User: The target is an N-acetylmuramoyl-L-alanine amidase, possibly just one domain of it, and the binder is an antibody Fv.

Target sequence: MNNIDFYLAEEFIIEFLYNNAEFNEFESILQIDKVEKTLTGIIVHYTTSTDGHEYDREREYETNYLQLLGWFYKKLSKK

Starting design: VH: EVQLQQSGPELVKPGASVKISCKASGYTFTDYFMNWVKQSHGKNLEWIGLISPESDSTRYNQKFKGKATLTVDKSSRTAYMELLSLTSEDSAVYYCARSEKNRFYLDVWGAGTTVTVSS VL: DIQMTQTTSSLSASLGDRVTISCRASQDVRFKLHWYQQKPDGTVNLLIFYIRTLHSGVPSRFSGSGSGTDYSLTISNLEQEDIATYFCQQTDGLPRTFGGGTKLEIK

In silico complex, binder last:
């Protein structure tokens, strides 16, 4: 399997999270705080807000390179 | 094919109420929020609010609280907006538009419903 | 409320021109800046979401740019079908707010 070394544009990471992470009904991403490299993939650190809630949430999503590449393949084949 | 079919134009008297509809087809109704947007004088767009068909939860622009009431009927896949105590300032074109639950941008719009409040 | 300002209310250009439409936010709206096209018949279409991501089916002659408070929509190689009013929108805050629109005419 390819290990694509990532200059992932922030917008790509945002789209990946919206398609792969769980969100509460009115929760949305505010920003990507950090992308941490692991042995087999990445951990994405991000901040969310929820309409009607006072405080933002700090969240993490861990994925491996196979899952990430699988998502990119699915996205590209829909073109 | 995703479509939002809005009810026809309304001519109403000041002080009355009107309820306009937006029927959704071509997608899973409960997977998206339904939004309403007011266009005044053919140019200014104002977001009125949204409703989640799944939960019936709403979020309103504070400006329109007390003026607009948003509801849905899941069985008919139809969203409604009721406008109360109409004045000439309420004369506008009203759009329904859907958004994904967590993204909020408006990816499909209805054709608009013209509401005219005449004295 | 976050104010969205499009200082140019109307704009005239020739077929084949490159046009840039500006939008300014009263505060940083991060990546949550979108563009809509309203045709003369009232039909509204999403063009661009998240500053520069083209919505499905939108021609590549449309592009978006900007960050923080200053954003732009660029239309290259203008075509007759591009006659429309263009609106920016922010969804970073509640309520969501639109710019006042920029009407594009082709002479």
């Amino acid at each position: 399997m390819n290990n694509i070394d990532f200059y992932l544009a922030e917008e790509f990471i945002i789209e990946f999270l919206y398609n792969n992470a769980e969100f509460n009904e009115f929760e949305s991403i505010l920003q990507i705080d950090k992308v941490e490299k692991t042995l087999t993939g990445i951990i994405v650190h991000y901040t969310t807000s929820t309409d009607g809630h006072e405080y933002d949430r700090e969240r993490e999503y861990e994925t491996n390179y196979l899952q990430l590449l699988g998502w990119f393949y699915k996205k590209l084949s829909k073109k | 094919e995703v479509q939002l079919q809005q009810s026809g134009p309304e001519l109403v008297k000041p002080g009355a109420s009107v309820k306009i509809s937006c029927k959704a087809s071509g997608y899973t109704f409960t997977d998206y929020f339904m939004n309403w947007v007011k266009q005044s004088h053919g140019k200014n767009l104002e977001w009125i609010g949204l409703i989640s068909p799944e939960s019936d939860s709403t979020r309103y622009n504070q400006k329109f609280k007390g003026k607009a009431t948003l509801t849905v009927d899941k069985s008919s896949r139809t969203a409604y907006m009721e406008l109360l105590s109409l004045t000439s300032e309420d004369s506008a074109v009203y759009y329904c538009a859907r958004s994904e639950k967590n993204r909020f941008y408006l990816d499909v719009w209805g054709a608009g419903t013209t509401v005219t409040v005449s004295s | 409320d976050i104010q969205m300002t499009q200082t140019t209310s109307s704009l005239s250009a020739s077929l084949g021109d490159r046009v840039t439409i500006s939008c300014r936010a009263s505060q940083d709206v991060r990546f949550k800046l979108h563009w809509y096209q309203q045709k003369p018949d009232g039909t509204v279409n999403l063009l661009i979401f998240y500053i520069r991501t083209l919505h499905s089916g939108v021609p590549s002659r449309f592009s978006g740019s900007g960050s923080g408070t200053d954003y732009s929509l660029t239309i290259s190689n203008l075509e007759q079908e591009d006659i429309a009013t263009y609106f920016c929108q922010q969804t970073d805050g509640l309520p969501r707010t639109f710019g006042g629109g920029t009407k594009l005419e082709i002479k």

How does this design sit on the target?

Expert: All structures and outcomes here are model predictions, untested by experiment. Numbering runs sequentially along each chain.

The heavy chain gathers around a target loop: its Phe33, Leu50, Ser57, Arg59 and Phe104 surround target Phe26, while its Ser52 and Ser55 hydrogen-bond to target Glu25. Heavy-chain Asn102 and Arg103 lie against Tyr18 on a target helix. Light-chain Arg30, Phe31 and Lys32 follow the target strand from Ser28 to Gln31, and light-chain Arg96 forms a salt bridge with target Asp51. This design is the first baseline.

User: What happens with heavy-chain N102T in the opening round?

Expert: Predicted affinity falls. In CDR-H3, Asn102 hydrogen-bonds to the backbone of target Asn24, Glu25 and Glu27. Threonine keeps the packing but loses those bonds, along with a main-chain bond to target Tyr18. Its short, branched side chain probably cannot reach the loop backbone, and new contacts from heavy-chain Lys101 do not compensate.

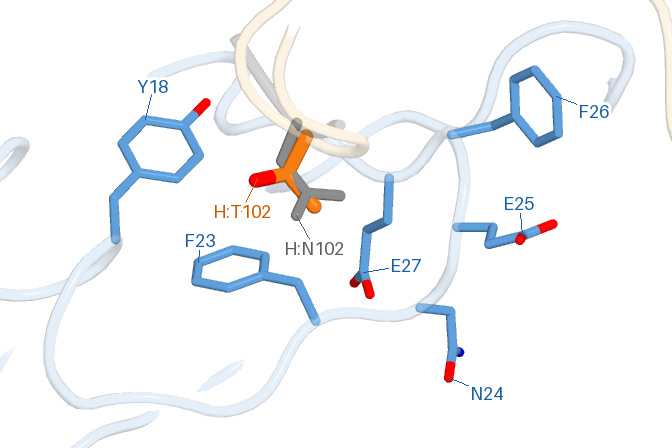
Heavy-chain N102T, with the old side chain in gray, the new one in orange, and target Tyr18 and Phe23 through Glu27 in blue. Only one of the repeated predictions is pictured each time, with dashes for its possible hydrogen bonds; the discussion ignores those that don't recur across predictions.

User: What about light-chain D92A?

Expert: It ranks higher and becomes the baseline. Asp92 in CDR-L3 only grazes target Leu30, alanine has no lasting contact, and light-chain Thr53 loses its hydrogen bond to target Glu11. The contacts do not explain the gain, though removing a negative charge may help against this acidic target.

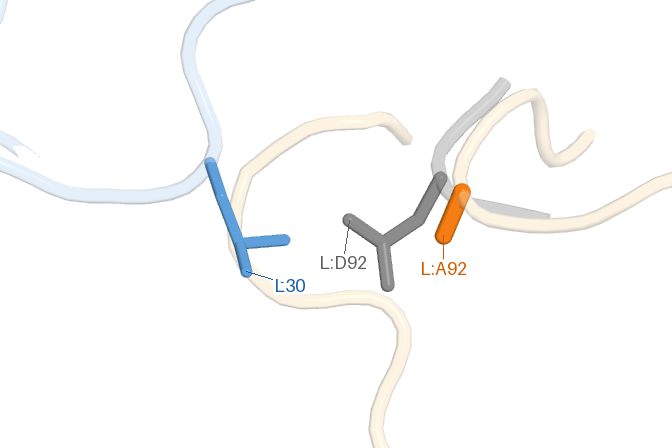
Light-chain D92A beside target Leu30.

User: And heavy-chain S55N+R103Y?

Expert: The pair underperforms in silico. Asn55 preserves serine's hydrogen bond to target Glu25. Tyr103 still rests on target Tyr18 but cannot form arginine's salt bridge with target Glu15, and neighboring heavy-chain Asn102 loses some packing. The missing charge is a plausible cause, although neither substitution is isolated.

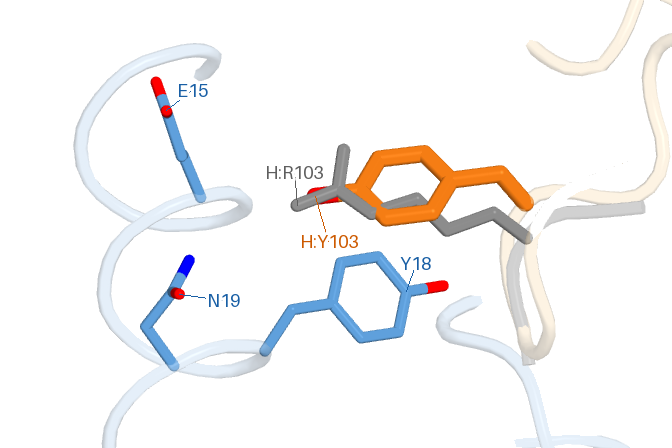
Heavy-chain R103Y with target Glu15, Tyr18 and Asn19.

User: How does heavy-chain S57N fare?

Expert: It is a much poorer predicted binder. Ser57 in CDR-H2 sits against target Phe26, and with asparagine there the complex has no reliable predicted arrangement. The larger amide may crowd the ring, but that cannot be checked against contacts.

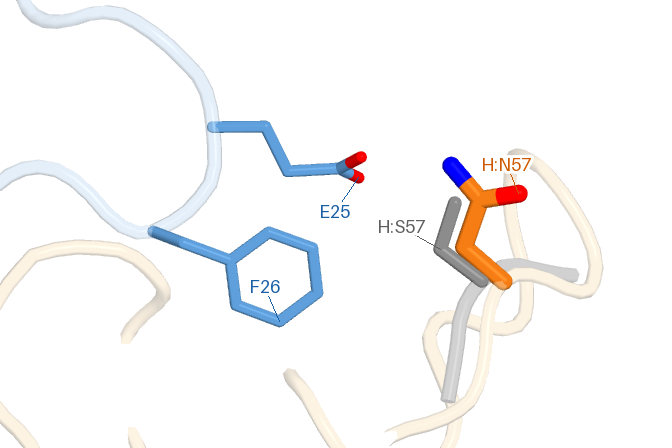
Heavy-chain S57N, overlaid on the baseline's pose, near target Glu25 and Phe26.

User: What does light-chain K32L do?

Expert: Predicted binding is improved, and Leu32 is carried forward. The CDR-L1 lysine hydrogen-bonds to target Ser28 and the backbone of target Ile29, whereas leucine leans on target Leu30. Elsewhere, light-chain Thr53 regains its bond and heavy-chain Arg103 loses its salt bridge. A well-fitting nonpolar contact seems worth more here than the bonds of a lysine that is costly to shield from water.

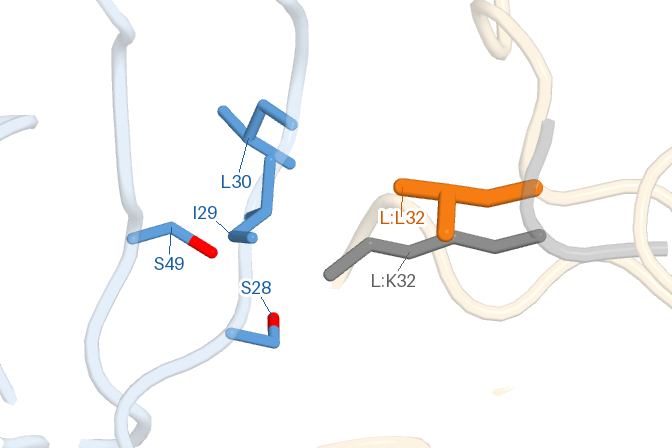
Light-chain K32L with target Ser28, Ile29, Leu30 and Ser49.

User: What about heavy-chain N102H?

Expert: Predicted binding is essentially unchanged, so the baseline stays. Histidine keeps the bonds to the backbone of target Asn24 and Glu27, gives up the one to target Glu25, and adds packing on target Phe23 and Glu25. Its ring nitrogens appear able to stand in for asparagine's amide.

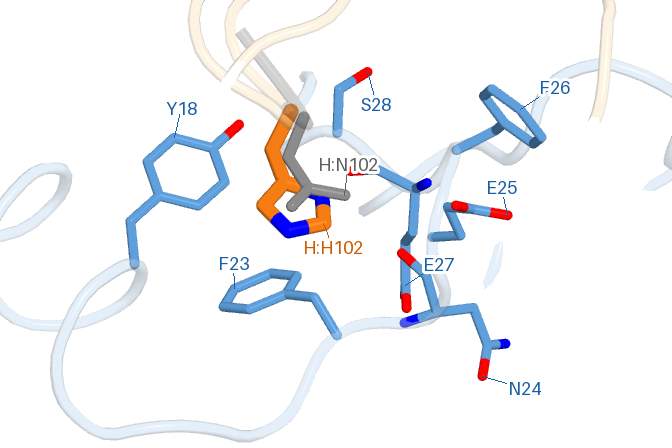
Heavy-chain N102H with target Tyr18 and Phe23 through Ser28.

User: How about heavy-chain S52T+R59T?

Expert: This round ranks lower. Thr52 retains the hydrogen bond to target Glu25 and adds packing. Arg59 lies along target Phe26 and Asp51 and bonds to the latter's backbone, while Thr59 scarcely reaches either. Lost reach is the likelier cause, but the two substitutions cannot be separated.

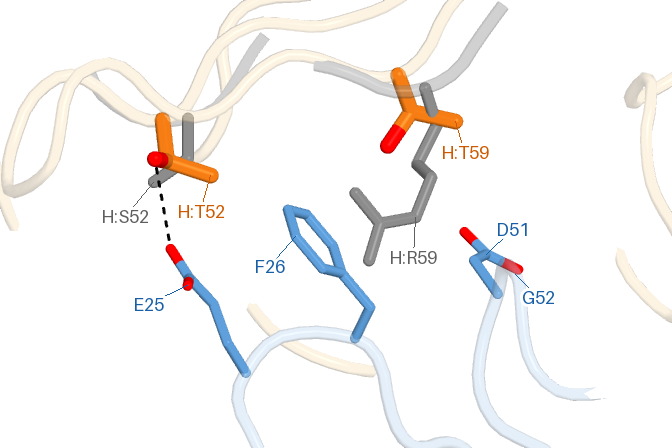
Heavy-chain S52T+R59T with target Glu25, Phe26, Asp51 and Gly52.

User: What comes of light-chain L32F?

Expert: Predicted affinity falls sharply. Phenylalanine keeps leucine's contact with target Leu30 and also touches target Ile29, so no lost contact accounts for the drop. The rigid ring may be too bulky for a space that suits leucine.

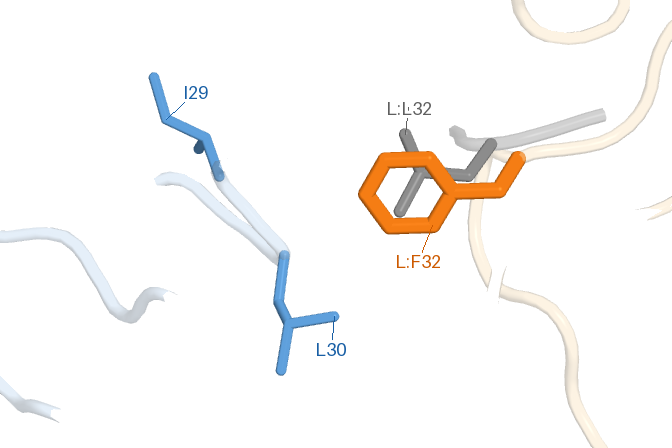
Light-chain L32F against target Ile29 and Leu30.

User: And light-chain R30Y?

Expert: It ranks about level with the baseline and is not kept. Arg30 rests on target Leu30 and hydrogen-bonds to target Gln31. Tyrosine drops that bond but spreads across target Leu30, Gln31 and His53, while the salt bridge to target Asp51 passes from light-chain Arg96 to heavy-chain Arg59. Broader packing seems to offset the lost bond.

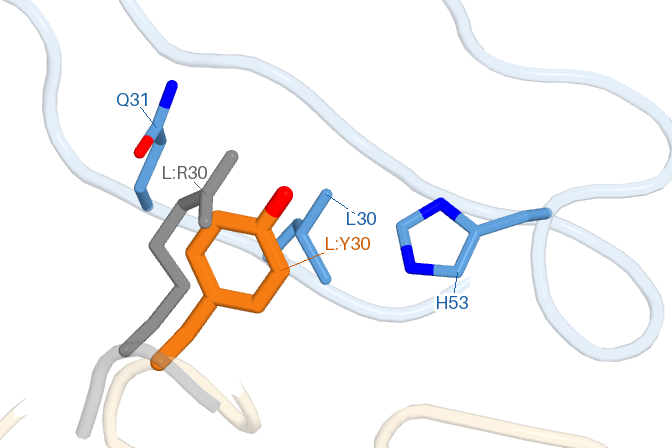
Light-chain R30Y with target Leu30, Gln31 and His53.

User: What is the effect of light-chain T53V?

Expert: Predicted affinity holds about steady, and threonine stays. Valine has a similar shape and still touches target Glu11, but lacks the hydroxyl to bond with it. That CDR-L2 hydrogen bond, which comes and goes between rounds, apparently contributes little.

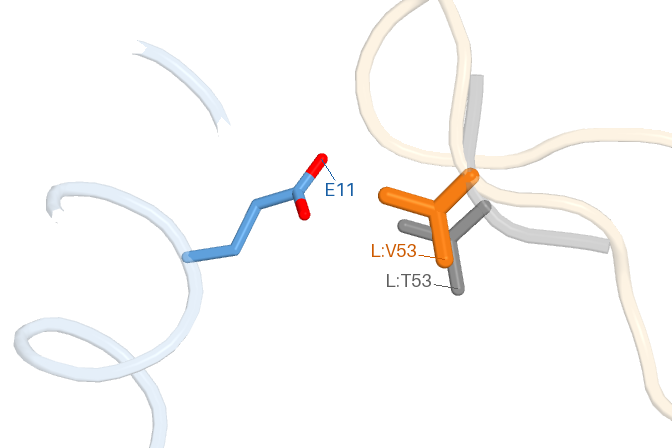
Light-chain T53V beside target Glu11.

User: What about heavy-chain F33Y + light-chain L32I?

Expert: Together they leave predicted binding about the same, and neither is adopted. In CDR-H1, Tyr33 stays on target Phe26 and bonds to its backbone, but loses phenylalanine's contact with target Glu25. Ile32 meets target Leu30 as leucine does. Both look tolerated, though opposing effects could cancel.

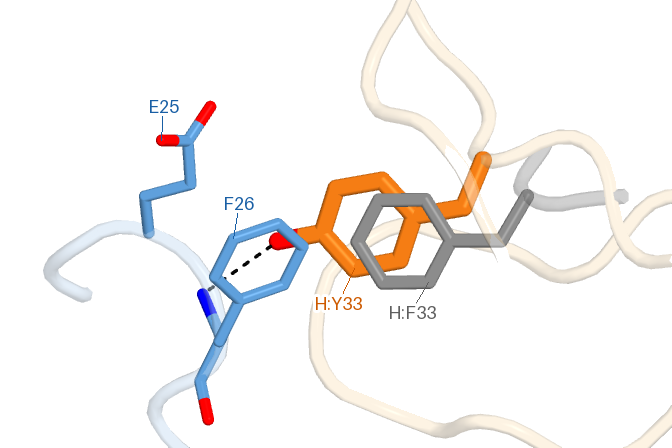
Heavy-chain F33Y with target Glu25 and Phe26.

User: How does heavy-chain N102H + light-chain F31L turn out?

Expert: The combination outperforms the baseline in silico and replaces it. His102 again bonds to the backbone of target Asn24 and Glu27. Phe31 touches target Ile14 and Ile29 through Gln31, whereas Leu31 settles against target Glu10 and Leu30 and forms a backbone-to-backbone hydrogen bond with the latter. Salt bridges also appear from light-chain Arg30 to target Asp56 and from heavy-chain Arg103 to target Glu11.

Since N102H alone makes little difference, the gain points to F31L, by itself or in concert with histidine. The smaller side chain may let CDR-L1 approach the target strand more closely.

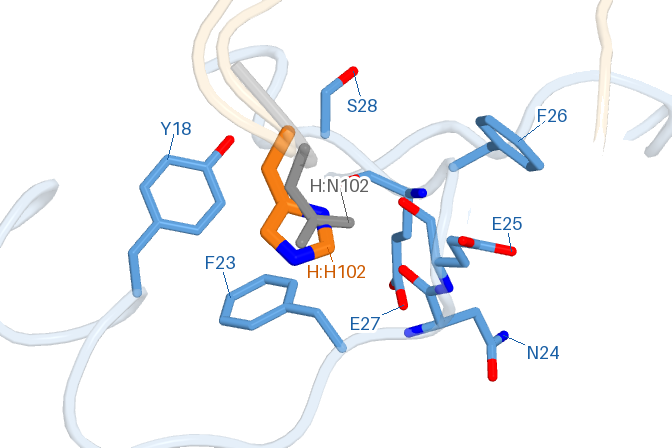
Heavy-chain N102H alongside target Tyr18 and Phe23 through Ser28.

User: What happens with light-chain R30G?

Expert: Predicted binding is reduced. Glycine gives up arginine's packing on target Leu30 and Gln31 and its salt bridge with target Asp56, hardly reaching the target at all. Since tyrosine is tolerated on an earlier baseline, covering the strand may matter more than charge.

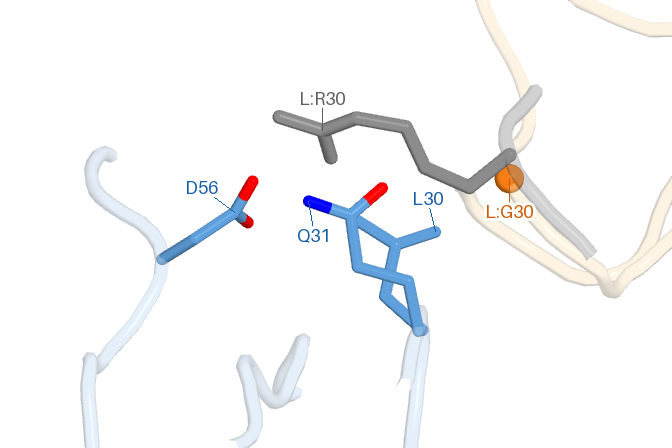
Light-chain R30G with target Leu30, Gln31 and Asp56.

User: And heavy-chain H102G + light-chain L31F?

Expert: This variant ranks far lower. Gly102 keeps only the main-chain bond to target Tyr18, losing histidine's packing and its bonds to the loop. Phe31 resumes its earlier contacts, while the backbone bond to target Leu30 and the salt bridge to target Asp56 disappear. Reversing F31L probably surrenders the earlier gain, with the gap left by glycine adding to the cost.

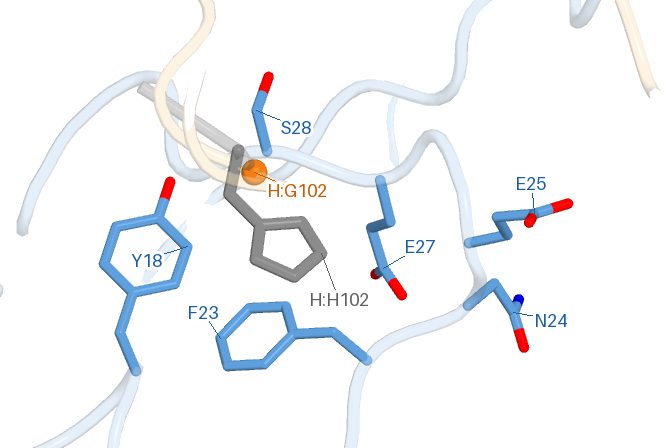
Heavy-chain H102G with target Tyr18, Phe23, Asn24, Glu25 and Glu27.

User: What about heavy-chain R103H + light-chain R52M?

Expert: It is a poorer predicted binder. His103 stays on target Tyr18 but lacks arginine's salt bridge to target Glu11, and heavy-chain His102 loses its bond to target Asn24. Met52 touches target Tyr7 just as Arg52 does. Both substitutions remove positive charge near an acidic helix, so either or both could be responsible.

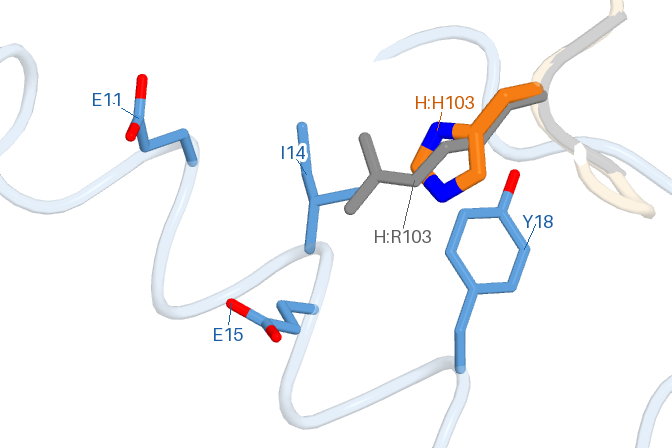
Heavy-chain R103H with target Glu11, Ile14, Glu15 and Tyr18.

User: How does heavy-chain H102K compare?

Expert: Predicted affinity falls. Lysine keeps contact with target Tyr18 and Phe23 but loses the packing on target Glu25 and the bonds to the backbone of target Asn24 and Glu27. As with threonine, the loop's backbone goes unpartnered, which suggests that hydrogen-bond geometry counts for more here than positive charge.

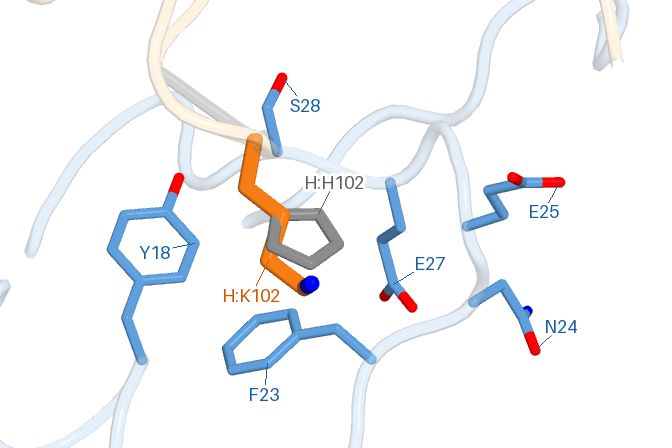
Heavy-chain H102K with target Tyr18, Phe23, Asn24, Glu25 and Glu27.

User: What does heavy-chain F104M do?

Expert: The ranking barely moves, so phenylalanine stays. Methionine maintains the contact with target Phe26 but not with target Ser28, which gains a bond from the main chain of heavy-chain His102. A flexible nonpolar side chain seems able to replace the ring.

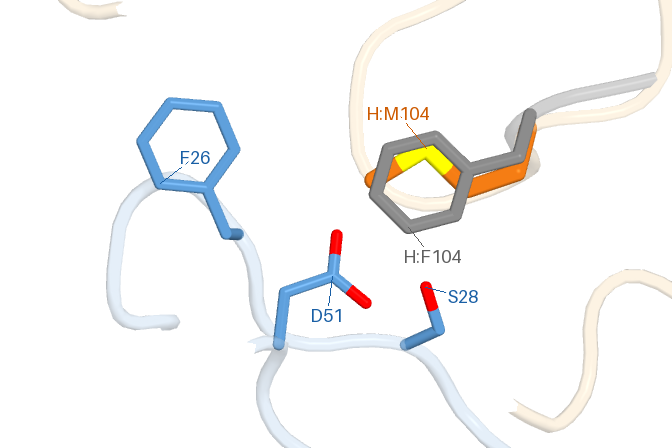
Heavy-chain F104M with target Phe26, Ser28 and Asp51.

User: Which design is best overall?

Expert: It is the one carrying heavy-chain N102H and light-chain F31L+K32L+D92A. It ranks far higher than the starting design, and its interface is predicted with confidence.

Final design: VH: EVQLQQSGPELVKPGASVKISCKASGYTFTDYFMNWVKQSHGKNLEWIGLISPESDSTRYNQKFKGKATLTVDKSSRTAYMELLSLTSEDSAVYYCARSEKHRFYLDVWGAGTTVTVSS VL: DIQMTQTTSSLSASLGDRVTISCRASQDVRLLLHWYQQKPDGTVNLLIFYIRTLHSGVPSRFSGSGSGTDYSLTISNLEQEDIATYFCQQTAGLPRTFGGGTKLEIK

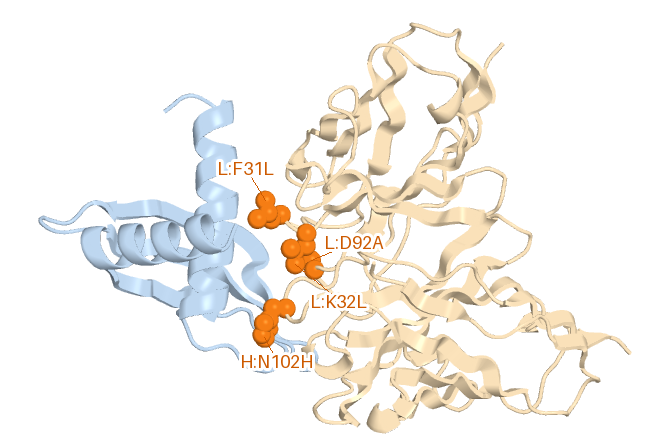
The whole final complex, with the target in pale blue, the binder in pale orange, and side chains that differ from the start as orange spheres.

User: So what does this target want from a binder?

Expert: Around its Phe26 and Glu25, the predictions favor a close-fitting heavy-chain cradle: an aromatic at 33, phenylalanine or methionine at 104, serine at 57, and hydrogen-bond donors at 52 and 55. Heavy-chain position 102 does best with histidine or asparagine, which can bond to the target loop's backbone.

Along target Leu30, they favor leucine at light-chain 31 and 32, with isoleucine apparently tolerated at 32, and a large side chain such as arginine or tyrosine at light-chain 30. Alanine is preferred to aspartate at light-chain 92. Arginines at heavy-chain 59 and 103 and light-chain 52 look worth keeping on this acidic surface, although that evidence comes only from paired substitutions.

The predictions argue most strongly against asparagine at heavy-chain 57 and phenylalanine at light-chain 32, where space seems limited. They also disfavor glycine at light-chain 30 and side chains at heavy-chain 102 that leave the target loop's backbone without a partner.